# A nanobody against a bacterial DNA repair methyltransferase

The starting design was a 112-residue nanobody (VHH) set against helices and loops of a bacterial methylated-DNA--protein-cysteine methyltransferase.

Target sequence: MLVKGFYHSPLGKITILGDDQAILGVWFDRQKHFGANYDLNDVPEQDTPVVEQAKNWLDEYFSGRRPAISQLSLAPDVTDFRQQVLNVLQTIPYGKTMTYKEIAEEISRKHDGKFVSPRAVGGAVGHNPISIIIPCHRVVGSDGNLTGYAGGIDRKIQLLNSEGVSCDGKKQTLKA

Starting nanobody: EVQLVESGGGLVQAGGSLRLSCVASGITIEKLTLAWYRQPPGNERDWVATIGPSIIFYADSVKGRFTVSRDNAKNTLYLQMNSLEPEDTATYYCWDFLNKIWGQGTLVTVSS

The two are predicted to dock like this:
Amino acid sequence: MLVKGFYHSPLGKITILGDDQAILGVWFDRQKHFGANYDLNDVPEQDTPVVEQAKNWLDEYFSGRRPAISQLSLAPDVTDFRQQVLNVLQTIPYGKTMTYKEIAEEISRKHDGKFVSPRAVGGAVGHNPISIIIPCHRVVGSDGNLTGYAGGIDRKIQLLNSEGVSCDGKKQTLKA
Amino acid sequence: EVQLVESGGGLVQAGGSLRLSCVASGITIEKLTLAWYRQPPGNERDWVATIGPSIIFYADSVKGRFTVSRDNAKNTLYLQMNSLEPEDTATYYCWDFLNKIWGQGTLVTVSS
């Protein structure tokens, strides 16, 4: 049975979707691809243990702590390729970044050197259904260009700044 | 079944060096992303270093002193720890991001 919860973050309202076992989605209000393929209007609001665990994790994160992703059970409903991208995202440490090209290379090496398009990686990153917890905000372009974020570039900058990663807001890049 | 077993811990004087090993069984580490964490006495586990097929990351507190590496032929992850300080005292764990498996840990004690 699907349930939803709401979390009021410093960066705006967050909707959490879960079932009995796992978190299925975490979205900022009005972000791109909100709700993924789920119709959230029909999902009841209920503060289950899964939803509450996600809220507690977000409390720790926004307080400046570094809660471990392993504390949570995650089940994003994505393609096999996008799951491979999300797996690499989960390895990006707090306060660090990876480029789309580096993510593609990681996947390529995990699959016998098969070519992986950085553009296809970008599609997977942009469709990440579990914002913040699966840290797509830590992905940047090859020259430090912030590029974009489903939750908006301003939220990406604020998330990175909170992790100690300096950004140039005018250029929308990492600072050297 | 997948298992990670750490070894190489012990007592060392400040300024000294140790090399930790994490031997994997039940899975081949070559295509995995693995990490070292440490848990100081009475504290939470802290991230130390991450290594994947083409990436390496270090926590700022250990950068320049610690080196993570792997030997795919021996299916073993290493952590070379140089210039050890009392603050490095902790139980060190290896972590497999994909299989979500911790090792049992190896204790490192750095005396002043």

All structures and binding changes described here were computed, and none was checked by measurement. Residues are numbered sequentially along each chain, without an antibody numbering scheme.

The nanobody's second complementarity-determining region, CDR2, supplied much of the interface. Its Pro53 lay against the target's Arg109 and Lys110, while Ser54 and Ile55 hydrogen-bonded to target Glu106 in the same helical stretch. Ile55 also rested on Glu106 and Met98. Binder Phe57 covered a loop patch formed by the target's Pro93, Lys96 and Met98, and binder Tyr58 made a backbone hydrogen bond to Lys96.

From the framework, Trp47 leaned on Pro93 and Lys96, and Asp60 formed a salt bridge with Lys96. In CDR1, Lys31 met the target's Lys110 and Asp112, and Thr33 met its Thr91 and Lys110. In CDR3, Trp95 and Phe97 touched target Ser70 and Thr91, respectively.

Every mutation was in the nanobody. Each mutant was made from, and compared with, the best design so far, called the incumbent.

## CDR2 between the Glu106 helix and the Lys96 loop

The first mutant combined glycine 52 to leucine with phenylalanine 57 to proline, and predicted binding was down. Gly52 had only grazed target Glu106, while Phe57 had covered the loop patch. The nanobody now sat differently, with Leu52 on target Gln158, Pro57 on Leu11 and Trp95 on Ser9. These contacts apparently made a poor substitute.

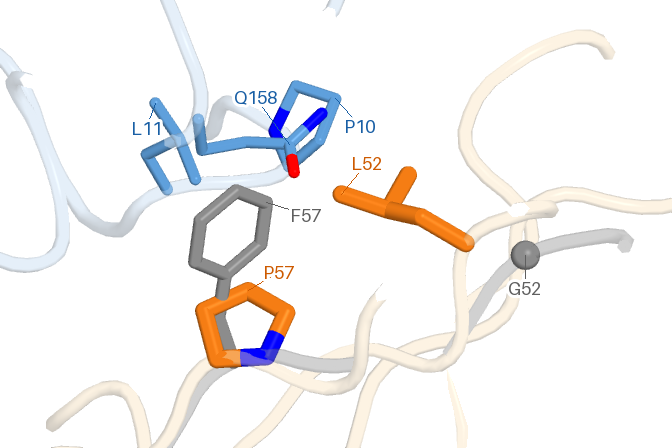
Glycine 52 to leucine and phenylalanine 57 to proline, with the old binder laid onto the new pose, old side chains gray, new ones orange, and target Pro10, Leu11 and Gln158 blue. Only one of the repeated predictions is pictured each time, with dashes for its possible hydrogen bonds; a bond that most other predictions lack is treated as absent in the text.

The mutant with glycine 52 to serine and serine 54 to glycine was expected to bind about as well as the incumbent, which was retained. Position 54 lost its hydrogen bonds to target Glu106, and neither new residue held a lasting contact. A new salt bridge from binder Asp46 to target Arg30, and packing of binder Trp95 on target Ser9, may have compensated.

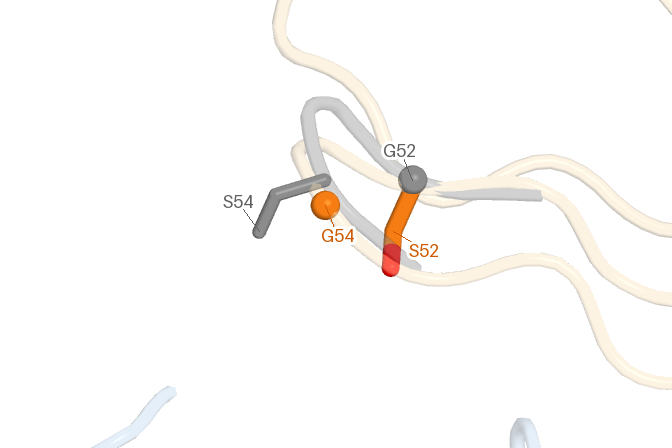
Glycine 52 to serine and serine 54 to glycine, with the old binder laid onto the new pose and no target residue near enough to draw.

Serine 54 to lysine with isoleucine 55 to histidine left predicted affinity severely compromised. The old pair had engaged target Glu106 and Met98, whereas the mutant could not be placed reliably. A lysine near target Arg109 might be repelled, and histidine might suit Met98 poorly, but the effects were not separated.

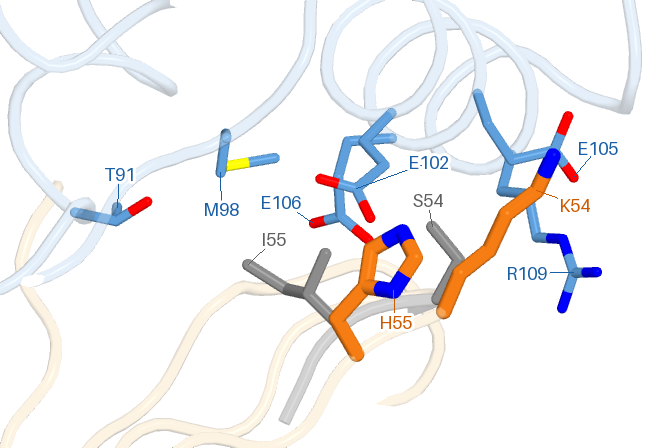
Serine 54 to lysine and isoleucine 55 to histidine, overlaid on the earlier pose near target Met98, Glu106 and Arg109.

The model suggested that phenylalanine 57 to histidine left affinity far lower than before. The phenyl ring had lain across target Pro93, Lys96 and Met98, and no trustworthy pose emerged without it. Histidine is also aromatic, but smaller and more polar, so this patch probably needed more than just a flat ring.

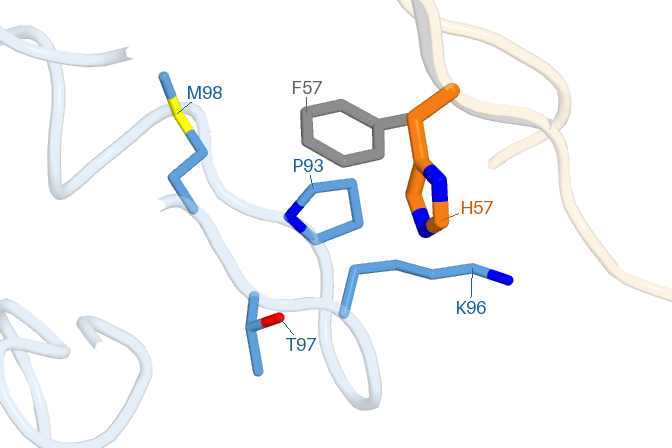
Phenylalanine 57 to histidine, overlaid on the earlier pose beside target Pro93, Lys96, Thr97 and Met98.

The phenylalanine 57 to asparagine mutant was predicted to bind far worse. Its position on the target was likewise uncertain. Proline, methionine and the carbon chain of lysine offer a largely nonpolar surface, which a short polar amide would probably cover badly.

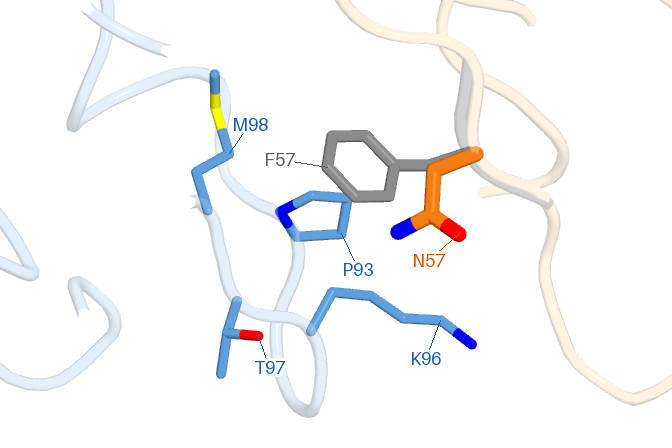
Phenylalanine 57 to asparagine, overlaid on the earlier pose beside target Pro93, Lys96, Thr97 and Met98.

Carrying proline 53 to glutamate and serine 54 to threonine, the binder formed a stronger predicted interaction than the incumbent did. In a shifted pose, Glu53 kept the packing on target Arg109 and Lys110 and added a backbone hydrogen bond to Glu106. Thr54 preserved serine's hydrogen bonds and also reached Arg109. Replacing proline frees a backbone NH, glutamate complements basic neighbours, and threonine adds a methyl group, so either mutation could have helped. Both were carried forward.

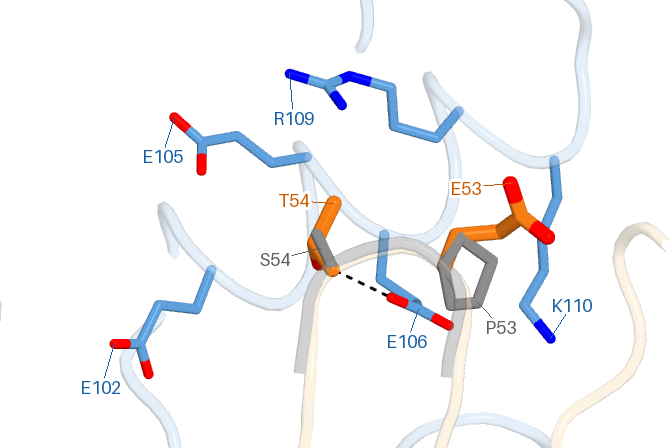
Proline 53 to glutamate and serine 54 to threonine beside target Glu105, Glu106, Arg109 and Lys110.

## CDR1 and the flanks of CDR2

For lysine 31 to aspartate with phenylalanine 57 to leucine, the computed call was that binding was sharply down. Lys31 had bonded to target Lys110 and paired with Asp112, and Phe57 had covered the loop patch, but the mutant had no dependable pose. Aspartate could repel Asp112, and leucine lacks a broad ring, so neither alone could be blamed.

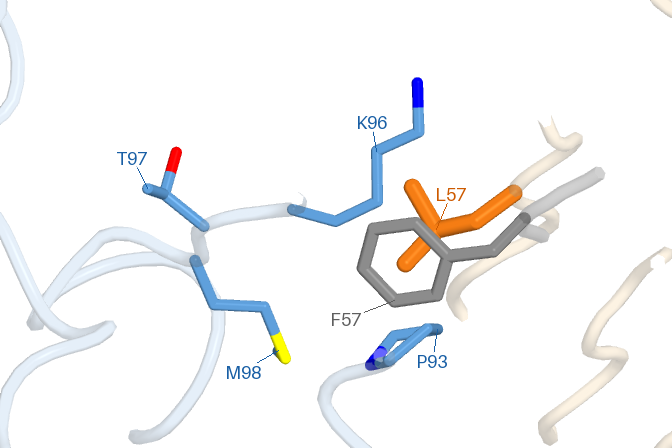
Phenylalanine 57 to leucine beside target Pro93, Lys96, Thr97 and Met98.

The threonine 33 to proline mutant was expected to bind much less avidly than the incumbent. In that design, Thr33 rested on target Thr91 and hydrogen-bonded to Glu106 and Lys110. Pro33 kept no regular contact, and the pose moved. Proline has neither a hydroxyl nor a backbone NH, and it may also have distorted CDR1.

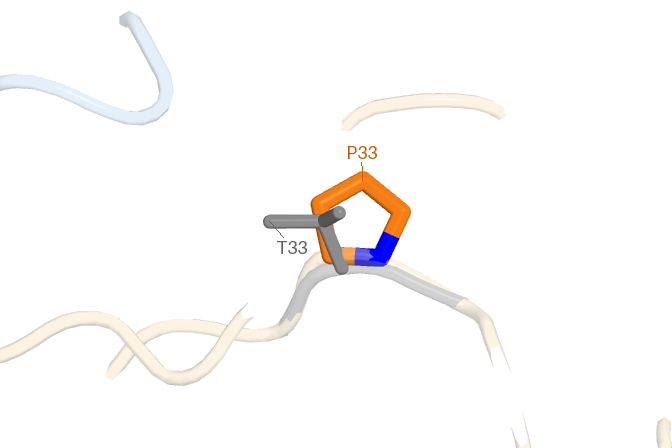
Threonine 33 to proline, with the old binder laid onto the new pose and no target residue near enough to draw.

With tyrosine 58 to tryptophan, modelled affinity was compromised. The backbone hydrogen bond to target Lys96 gave way to a glancing contact. Since tryptophan has the same backbone atoms, its larger ring presumably acted indirectly, by nudging this end of CDR2.

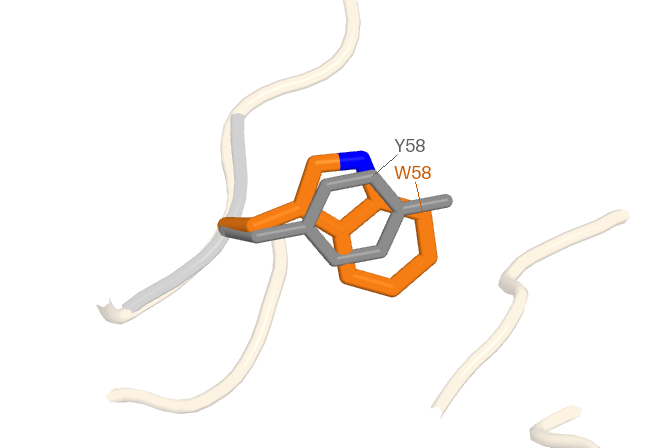
Tyrosine 58 to tryptophan, with no target residue near enough to draw.

According to the model, glycine 52 to phenylalanine left affinity much lower than before. Where glycine had brushed target Glu106, the ring settled on Pro10, Leu11 and Gln158 in an altered pose. Binder Lys31 and Glu53 lost their packing on target Lys110, and Thr54 lost its backbone hydrogen bond to Glu106. The ring seemed to find room only at its neighbours' expense.

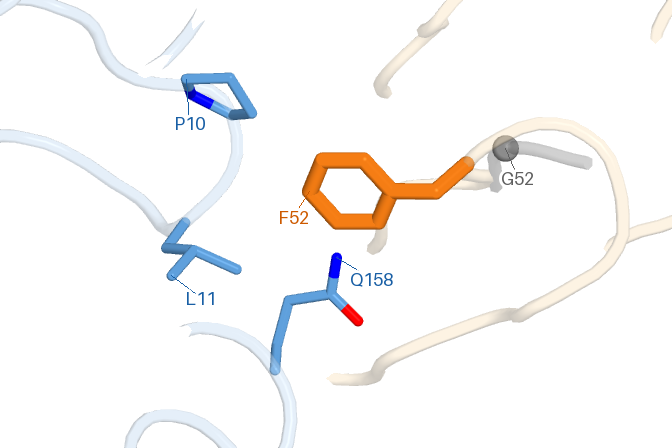
Glycine 52 to phenylalanine near target Pro10, Leu11 and Gln158, with the old binder laid onto the new pose.

The lysine 31 to tyrosine mutant was predicted to bind better. Tyr31 still lay against target Lys110, although the backbone hydrogen bond there and the salt bridge to Asp112 were gone. Meanwhile, binder Ile55 regained the backbone hydrogen bond to Glu106 seen in the starting design. An exposed salt bridge often contributes little, and a neutral ring may have suited Lys110 better than another positive charge. This mutant became the incumbent.

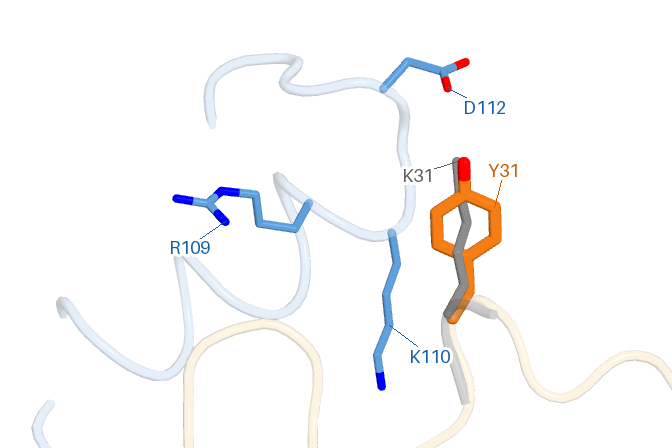
Lysine 31 to tyrosine beside target Arg109, Lys110 and Asp112.

## Position 52 and the contacts around target Thr91

Glycine 52 to alanine with leucine 98 to valine sent predicted binding steeply down. Ala52 skimmed target Glu106 as glycine had, but binder Ile55 stopped packing on that residue. In CDR3, Val98 lost leucine's faint contact with target Asn87. These modest changes did not fully explain so large a drop.

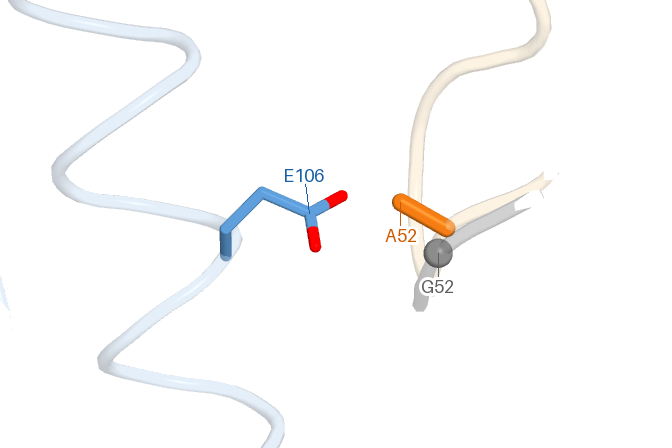
Glycine 52 to alanine beside target Glu106.

The mutant with glycine 52 to leucine alone was expected to bind less avidly than the incumbent. Leucine went beyond glycine's light touch to pack against target Met98 and Glu106. However, binder Ile55 lost its packing and backbone hydrogen bond with Glu106, and Glu53 came off target Lys110. The added contacts apparently displaced more useful ones.

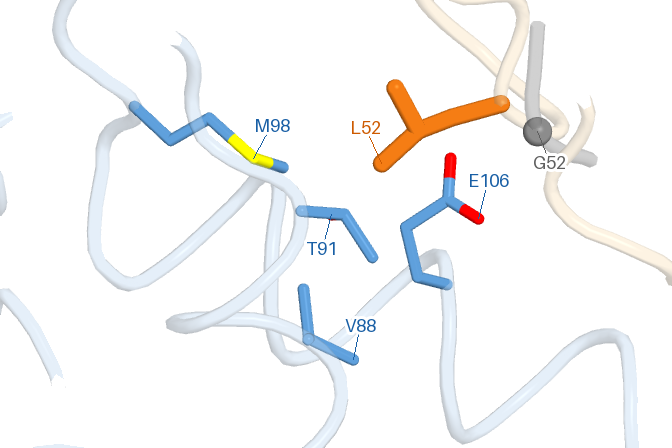
Glycine 52 to leucine among target Val88, Thr91, Met98 and Glu106.

Carrying glycine 52 to leucine and phenylalanine 97 to tyrosine, the binder formed a far weaker predicted interaction than the incumbent did. Leu52 again met target Met98 and Glu106 while Ile55 lost its hold on Glu106. New contacts appeared from binder Glu44 to target Arg65, a salt bridge, and from Glu53 to Glu106. The drop exceeded that for leucine alone, suggesting a cost for the added hydroxyl in CDR3. The contacts did not show why, since Tyr97 rested on target Thr91 as phenylalanine had.

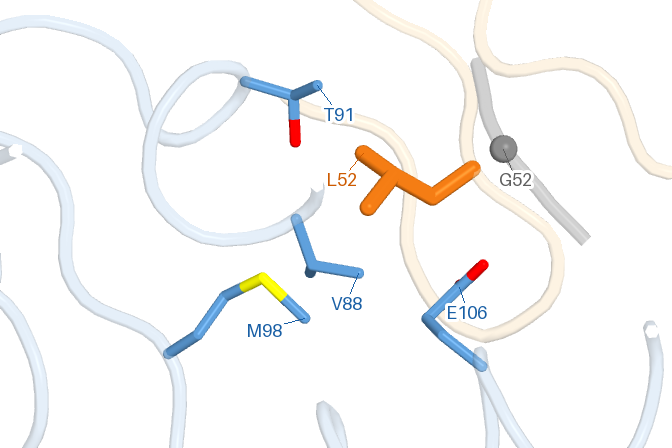
Glycine 52 to leucine in the double mutant, among target Val88, Thr91, Met98 and Glu106.

Threonine 33 to asparagine with leucine 98 to threonine reduced the computed affinity. Asn33 stayed against target Thr91 but lost threonine's hydrogen bond to Lys110, and Thr98 gave up the marginal contact with target Asn87. The missing bond was a plausible cause, though neither mutation was tried alone.

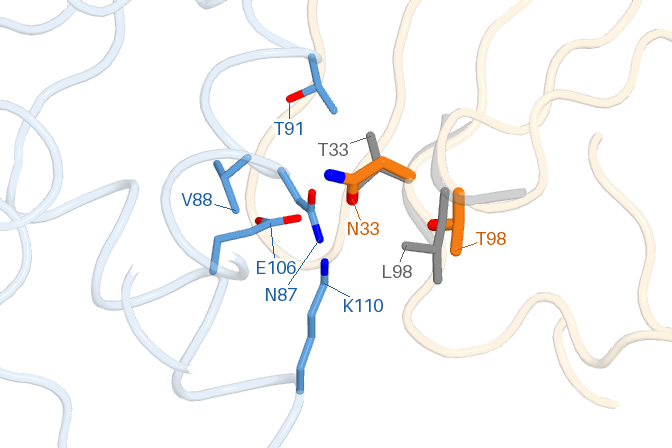
Threonine 33 to asparagine and leucine 98 to threonine near target Asn87, Thr91 and Lys110.

## CDR2 over target Met98 and Glu106

The model put affinity for phenylalanine 57 to isoleucine far below the incumbent's. The ring's contacts with target Pro93, Lys96 and Met98 were replaced by no credible arrangement. Isoleucine is nonpolar but branched and smaller, which suggested that hydrophobicity alone was not enough here.

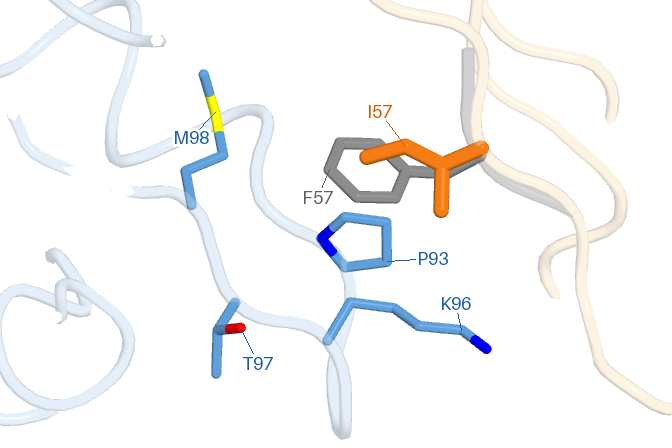
Phenylalanine 57 to isoleucine, overlaid on the earlier pose beside target Pro93, Lys96, Thr97 and Met98.

The glycine 52 to tyrosine mutant was predicted to bind much worse. Glycine had sat just within reach of target Glu106, and with tyrosine the complex could not be modelled with confidence. As with phenylalanine, the ring was probably too bulky for the existing fit.

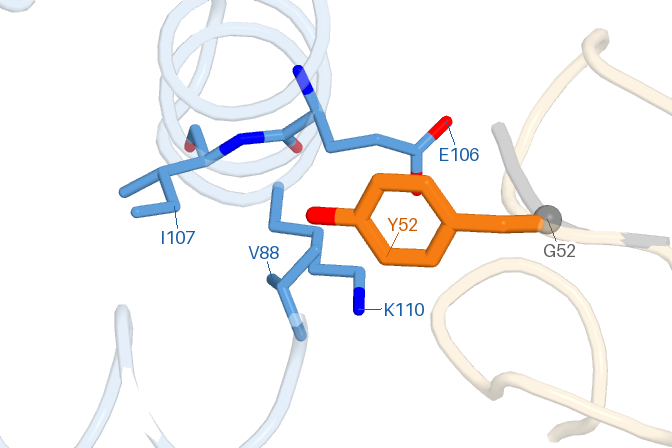
Glycine 52 to tyrosine, overlaid on the earlier pose near target Val88, Glu106, Ile107 and Lys110.

With glycine 52 to arginine and isoleucine 55 to arginine, the modelled interaction was far weaker than the incumbent's. Gly52 had bordered target Glu106, and Ile55 had engaged both Glu106 and Met98, but no reliable pose remained. Although arginine can pair with glutamate, these long charged side chains may have crowded the site.

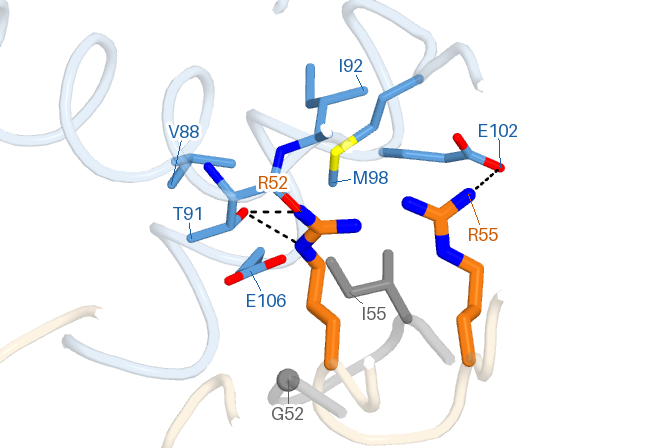
Glycine 52 to arginine and isoleucine 55 to arginine near target Thr91, Met98, Glu102 and Glu106.

## The interface as a whole

The best design carried lysine 31 to tyrosine, proline 53 to glutamate and serine 54 to threonine. It was predicted to bind far better than the starting nanobody, and its interface was modelled with confidence.

Final nanobody: EVQLVESGGGLVQAGGSLRLSCVASGITIEYLTLAWYRQPPGNERDWVATIGETIIFYADSVKGRFTVSRDNAKNTLYLQMNSLEPEDTATYYCWDFLNKIWGQGTLVTVSS

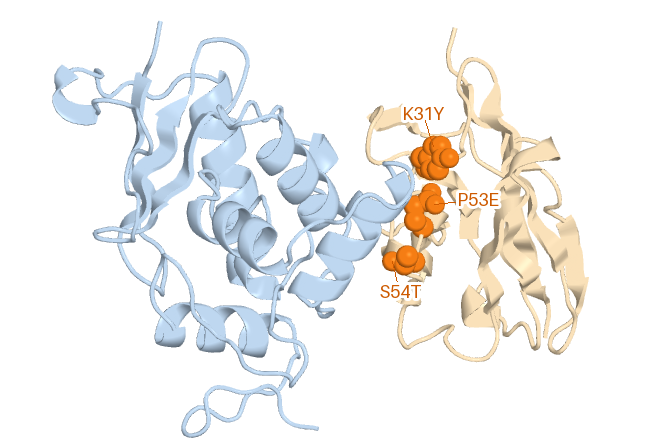
The final complex, with the target pale blue, the binder pale orange and the side chains that differ from the start as orange spheres.

On the target's Pro93, Lys96 and Met98 patch, the predictions favored a broad nonpolar ring at binder position 57. Every mutant that replaced this phenylalanine fared worse, and histidine, asparagine and isoleucine each did great harm alone. Binder Trp47, Tyr58 and Asp60 surrounded target Lys96, though only Tyr58 was varied, and it was preferred to tryptophan.

Along the helix bearing target Glu106, Arg109 and Lys110, the predictions favored tyrosine over lysine at binder position 31, and the pair of glutamate at 53 and threonine at 54. Nonpolar Ile55 spanned target Met98 and Glu106, and its loss of contact with Glu106 accompanied several declines. Near target Thr91, they favored keeping the small, hydrogen-bonding Thr33 and, on less direct evidence, Phe97.

Binder position 52 was best left as glycine. Serine was tolerated in one double mutant, but every other replacement, alone or paired, lowered predicted binding. The main things to avoid were bulk at 52, proline at 33, smaller or polar side chains at 57, and new contacts gained by pulling CDR2 off the Glu106 helix.